The target is a peptide-methionine (R)-S-oxide reductase from unclassified Candidatus Saccharibacteria.

Target sequence: MNNNLSPRQKYILEDAGTELPGSGQLLHVDKTGVYHCAKCDTPLFLSSSKYDSSTPGLIGWPSFDQAIQDSVEFREDKSLGQLRTEVICKQCGGHLGHVFAANDSSTGQHFCINSAGLCFEGQDGERIDG

Starting binder: GLSRRMKHRTVSVLYELVGDGQIAGHLLDIFEAARHDPEDMEVFTAYTAKVIGVDDPSELRRLFRRLAAEAERDARQ

This is the structural model for those sequences.
Amino acid sequence: MNNNLSPRQKYILEDAGTELPGSGQLLHVDKTGVYHCAKCDTPLFLSSSKYDSSTPGLIGWPSFDQAIQDSVEFREDKSLGQLRTEVICKQCGGHLGHVFAANDSSTGQHFCINSAGLCFEGQDGERIDG
Amino acid sequence: GLSRRMKHRTVSVLYELVGDGQIAGHLLDIFEAARHDPEDMEVFTAYTAKVIGVDDPSELRRLFRRLAAEAERDARQ
Repeated sequence: MNNNLSPRQKYILEDAGTELPGSGQLLHVDKTGVYHCAKCDTPLFLSSSKYDSSTPGLIGWPSFDQAIQDSVEFREDKSLGQLRTEVICKQCGGHLGHVFAANDSSTGQHFCINSAGLCFEGQDGERIDG
Repeated sequence: GLSRRMKHRTVSVLYELVGDGQIAGHLLDIFEAARHDPEDMEVFTAYTAKVIGVDDPSELRRLFRRLAAEAERDARQ
């Protein structure tokens, strides 16, 4: 459990906030590795699942077509009458983003994930905060 | 954060612009993140203009500045 979260990380993971489009450090990372929860370090997404979205309104955040099995939970988000599916780290409950049905994804799913909720670990041991 | 009233008002405006409830909800989240900083509001405005296919964002900028000001007044209640 990381007790030294930045204000940006807390806004995402603990306050369920959303980062501005294009602002995240992991948006354009194309290295082989694993994306972990920035709060509890649980592996959440493989680099092989990351792709460049073409969907208007979803461009600007790290996009994945699949989460690591059993790494996330889903909640219905019916706030204000909109039905969205929230994506949550299963281990620590941190907010990550939302999942959408998507035609530009090989699995038919688009995980739209806040960069600041993640930390990338490359094969070479490099770590990049989101 | 935005009050329930302002969330409802803002998402209704966004829904009229984009015609998709899930995307409107996503844009509301961005607005909530951006509304306190003029530079962030420009990012939000430009982004929304691209989503709806508008080349000149002037009307969107005016609309969103009014919404942000309304939200600020609401928060002082």

Every structure and outcome here comes from computational prediction of the complex, and none is measured.

The first mutant, H26→R + D29→S, comes out far behind the starting design in the prediction. On the binder's second helix, H26 rests against the target's W61, while D29 touches target T18 and forms a salt bridge with target R84. Serine cannot supply that negative charge. The mutant has no reliable placement on the target, though either mutation could be responsible.

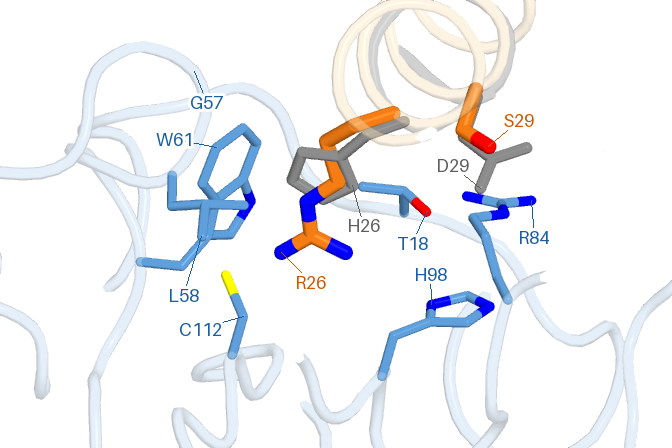
H26→R + D29→S near target T18, W61 and R84, with old side chains in gray, new ones in orange and target residues in blue. Only one of the repeated predictions is pictured each time, with dashes for its possible hydrogen bonds; the description keeps to bonds found in a majority of the models.

G25→L comes out ahead and becomes the running best. Glycine on the second helix only grazes target R84, whereas leucine lies against L80, Q82 and R84, probably covering surface that was left bare. Binder R4 also gains a hydrogen bond to the backbone of target S79, while binder V11 and Q22 let go of L80 and R84, respectively.

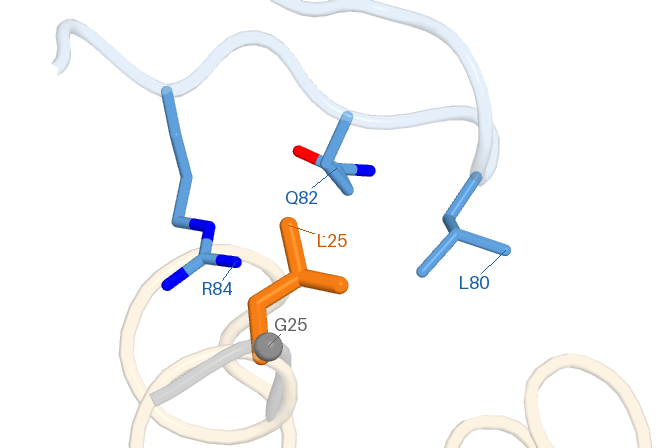
G25→L beside target L80, Q82 and R84.

With L25→G + V43→A, the prediction falls far behind the running best. Restoring glycine gives up the leucine's packing, and alanine on the third helix no longer keeps the valine's contact with target P21. The reversal presumably explains part of the drop, and the smaller side chain at 43 may add to it.

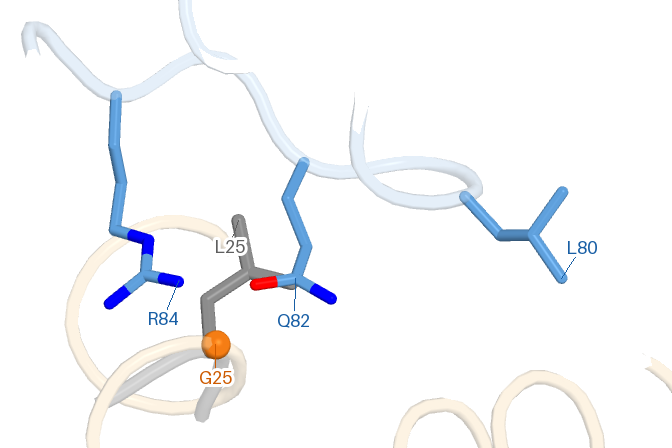
L25→G with target L80, Q82 and R84.

Y47→L also lands far behind. From the binder's third helix, the tyrosine packs against target P21, G57, I59 and W61 and hydrogen-bonds to the backbone of G57, L58 and I59. Leucine touches only G57. It is shorter and has no hydroxyl, so it likely can neither fill this site nor satisfy the loop's polar backbone.

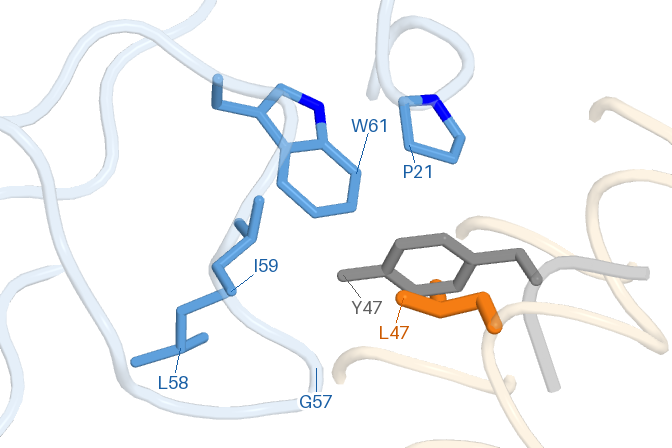
Y47→L among target P21, G57, L58, I59 and W61.

H8→R finishes about level with the running best and is not kept. On the binder's first helix, histidine leans on target L80, and arginine trades that contact for a hydrogen bond to the backbone of S79. The exchange appears to be an even one.

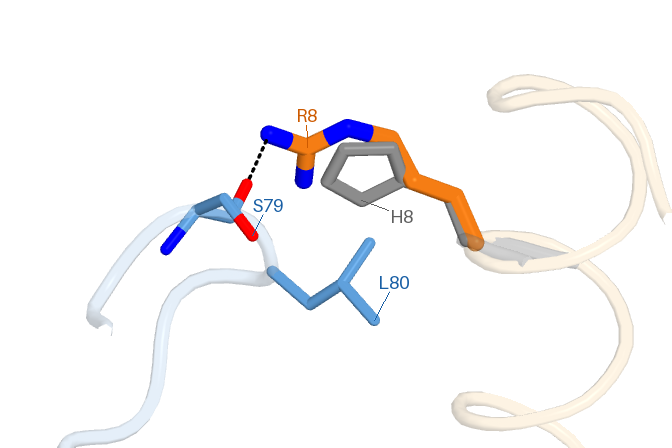
H8→R next to target S79 and L80.

H8→M leaves the prediction essentially unchanged too, so histidine stays. Methionine touches target L80 just as histidine does. With such different side chains faring alike, position 8 seems to have little say.

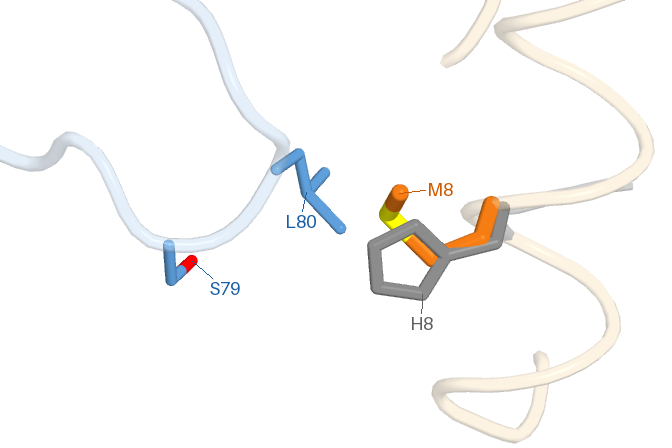
H8→M next to target S79 and L80.

The mutant D29→E + A34→K comes out far behind. Glutamate keeps the charge that pairs with target R84 but holds it farther out, and lysine puts a long, charged chain where alanine just brushed target L20. No dependable complex is predicted, so a misplaced charge and crowding near L20 both remain possible causes.

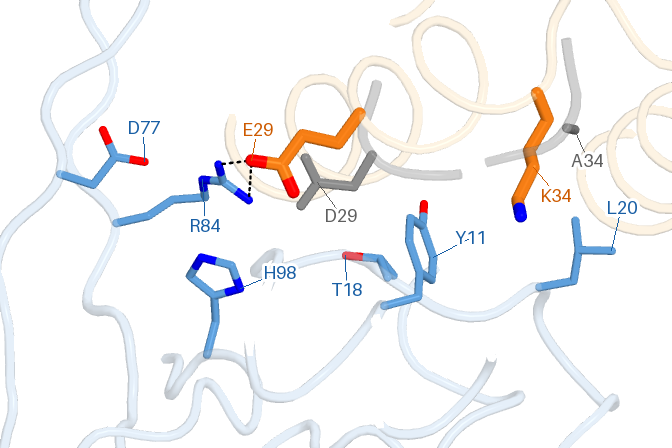
D29→E + A34→K with target T18, L20 and R84 among the surrounding residues.

L25→A + D29→F trails by a wide margin, again without a convincing placement. Alanine cuts back the side chain that covers target L80, Q82 and R84, and phenylalanine removes the acid facing R84. Both mutations disturb partners of the same arginine, and their effects cannot be separated here.

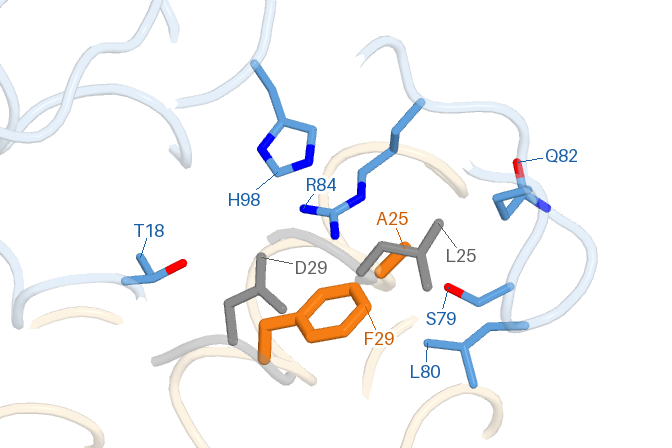
L25→A + D29→F near target T18, L80, Q82 and R84.

D40→P comes out about even and is not carried forward. Aspartate and proline both touch target L20, suggesting that this contact does not need a charge. Proline often disrupts helices, but here it sits near the start of the binder's third, where its rigid ring is more easily tolerated.

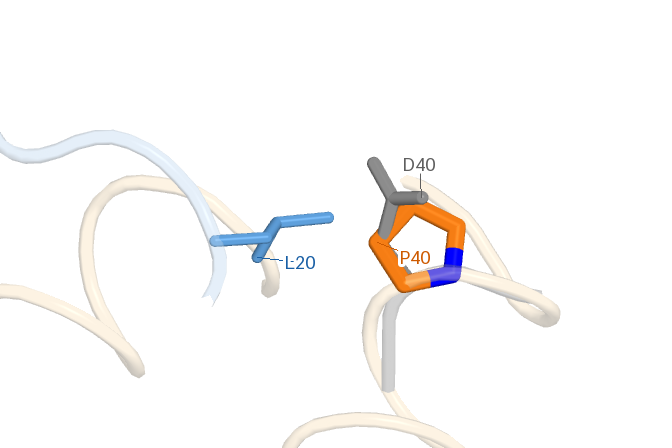
D40→P against target L20.

R4→L makes no real difference to the prediction, and arginine is retained. The first-helix hydrogen bond to the backbone of target S79 disappears, and leucine only skims L80. That bond therefore seems dispensable and is unlikely to be the main reason G25→L helped.

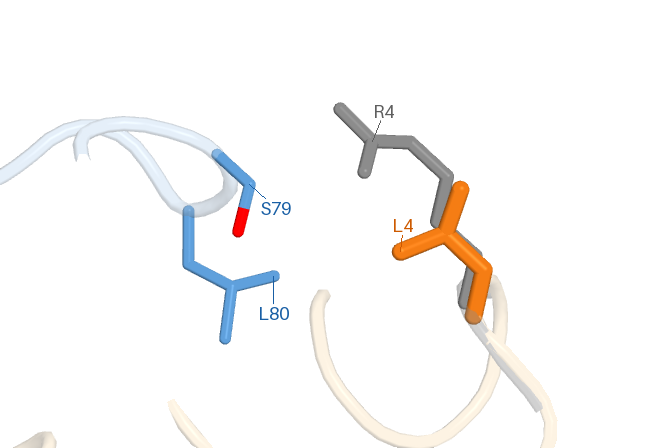
R4→L near target S79 and L80.

L25→N falls behind. Asparagine still meets target R84 but loses L80 and Q82, and nearby contacts drift back toward the starting arrangement. As it is close to leucine in size but polar, the result suggests that position 25 benefits from a hydrophobic side chain as well as from bulk.

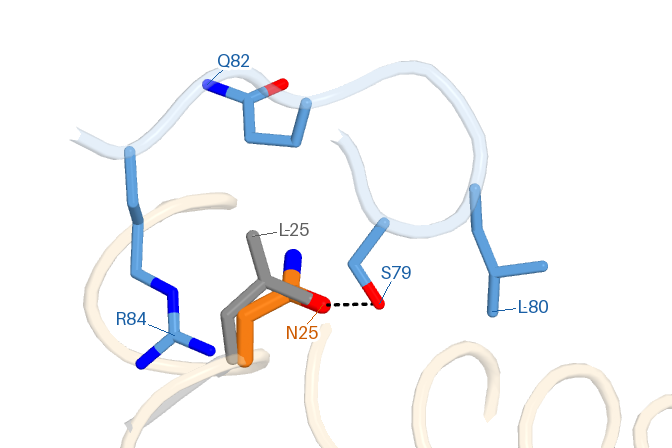
L25→N with target S79, L80, Q82 and R84.

H26→K pulls ahead in the prediction and is the new running best. Histidine here touches target L58 and W61, while lysine keeps only W61, and binder Y47 loses its hydrogen bond to the L58 backbone. These contacts do not explain the gain. Lysine can pair favorably with a tryptophan ring, but that is only a possibility. Its success does suggest that positive charge at 26 was not in itself the trouble with H26→R + D29→S.

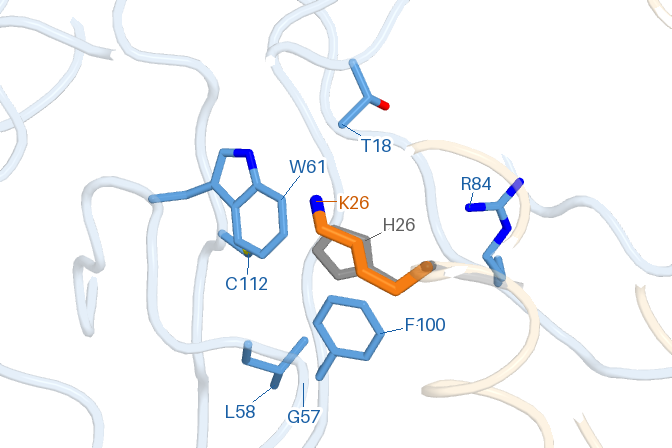
H26→K with target L58 and W61 and their neighbors.

A33→M + Y47→E ends up far behind. Methionine keeps the alanine's contact with target Y11 and adds L20. Glutamate, however, retains only P21 of the tyrosine's partners and loses its backbone hydrogen bonds, while binder V51 comes away from target P56 and G57. Given the result of Y47→L, losing tyrosine is the likelier cause, although methionine is not tested alone.

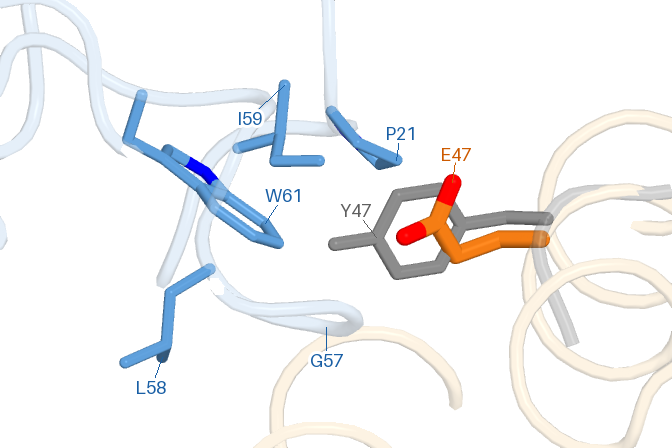
Y47→E among target P21, G57, L58, I59 and W61.

I30→R puts the design far behind, with no trustworthy predicted complex. The isoleucine, on the binder's second helix, nestles against target P21 and W61. Arginine is probably too long and too highly charged for the space beside those largely nonpolar rings.

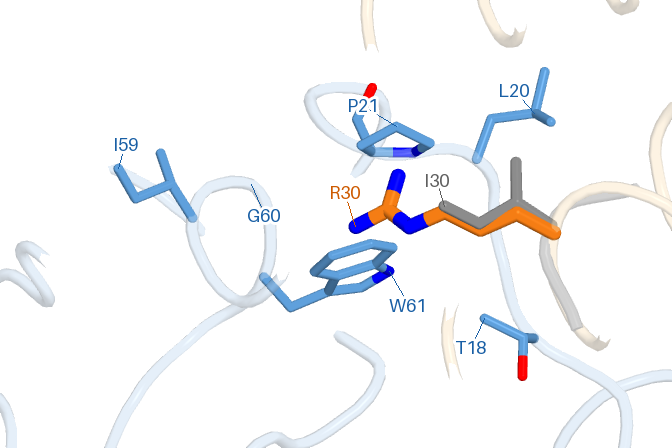
I30→R laid onto the running best's pose, near target P21 and W61.

Q22→I + I30→V comes out ahead, and both mutations enter the running best. Isoleucine keeps the glutamine's contacts with target Q82 and F100 but gives up a hydrogen bond to the L83 backbone. Valine still touches P21 and W61, though binder V43 loses contact with P21. A greasier partner for F100 or an easier fit at 30 could account for the gain, and neither mutation can take sole credit.

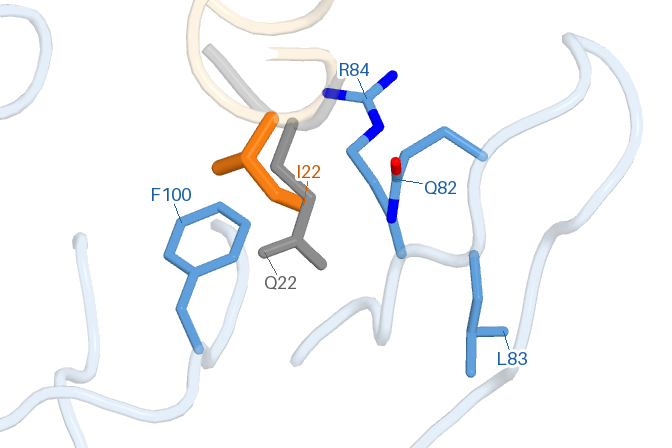
Q22→I with target Q82, L83, R84 and F100.

For G21→A + I23→V, the prediction slips behind. Both positions are on the second helix, where alanine at 21 hardly reaches target Q82, just like glycine. Valine at 23 keeps target G57 but loses L58. Binder Y47 swaps its backbone hydrogen bond from I59 to P56, and binder L25 loses target L80. The shorter valine may let the binder settle differently, but alanine could contribute as well.

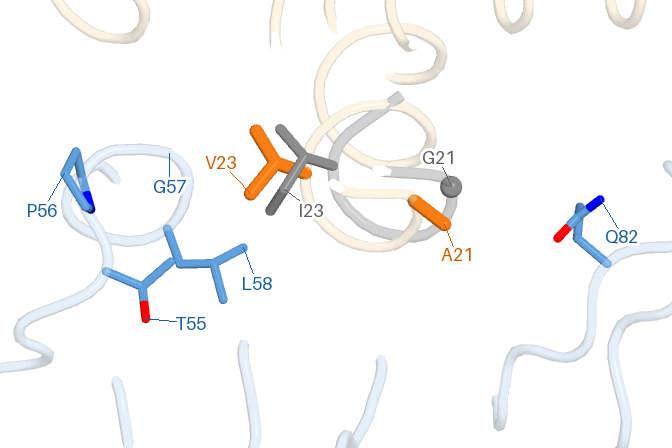
G21→A + I23→V near target G57, L58 and Q82.

I23→F comes out behind as well. The ring touches target T55 and G57 in place of G57 and L58. Binder Y47 again shifts a hydrogen bond from I59 to P56, and also stops packing against G57 and I59. Since the tyrosine's contacts change with both a smaller and a larger residue at 23, isoleucine may be the size that keeps it seated.

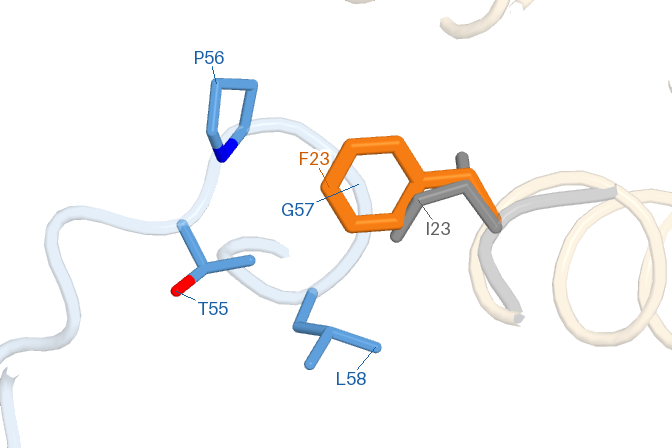
I23→F along target T55, P56, G57 and L58.

The best design overall carries Q22→I + G25→L + H26→K + I30→V. It comes out far ahead of the start, with a confidently predicted interface.

Final binder: GLSRRMKHRTVSVLYELVGDGIIALKLLDVFEAARHDPEDMEVFTAYTAKVIGVDDPSELRRLFRRLAAEAERDARQ

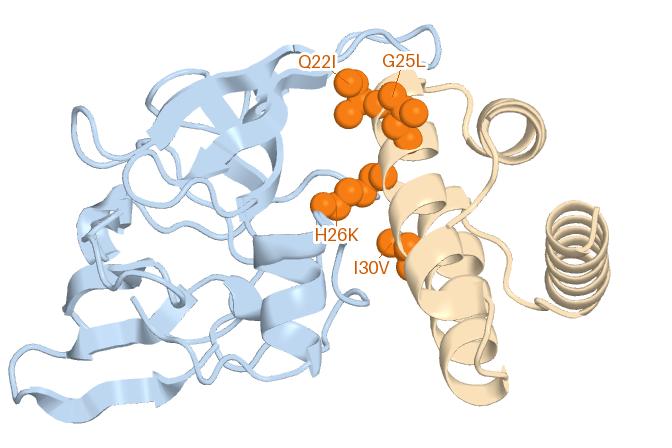
The final complex, with the target in pale blue, the binder in pale orange and side chains that differ from the start as orange spheres.

Against this target, the predictions favor an interface carried by the binder's second and third helices. Y47 supplies an aromatic ring against target P21 and W61, along with hydrogen bonds to the backbone of G57 and I59. It is best flanked by isoleucine at 23, against G57 and L58, and a compact hydrophobic residue at 30, against P21 and W61. Lysine at 26 is preferred over histidine beside W61. Leucine at 25 covers target L80, Q82 and R84, and isoleucine at 22, favored together with valine at 30, meets F100. Aspartate at 29 is worth keeping for its salt bridge to R84, although every mutant that replaces it also changes something else.

Binder positions 4, 8 and 40 tolerate the substitutions tried but gain nothing from them. The changes to avoid, as far as the predictions go, are replacing Y47, putting a long charged residue at 30, making 25 small or polar, and resizing I23.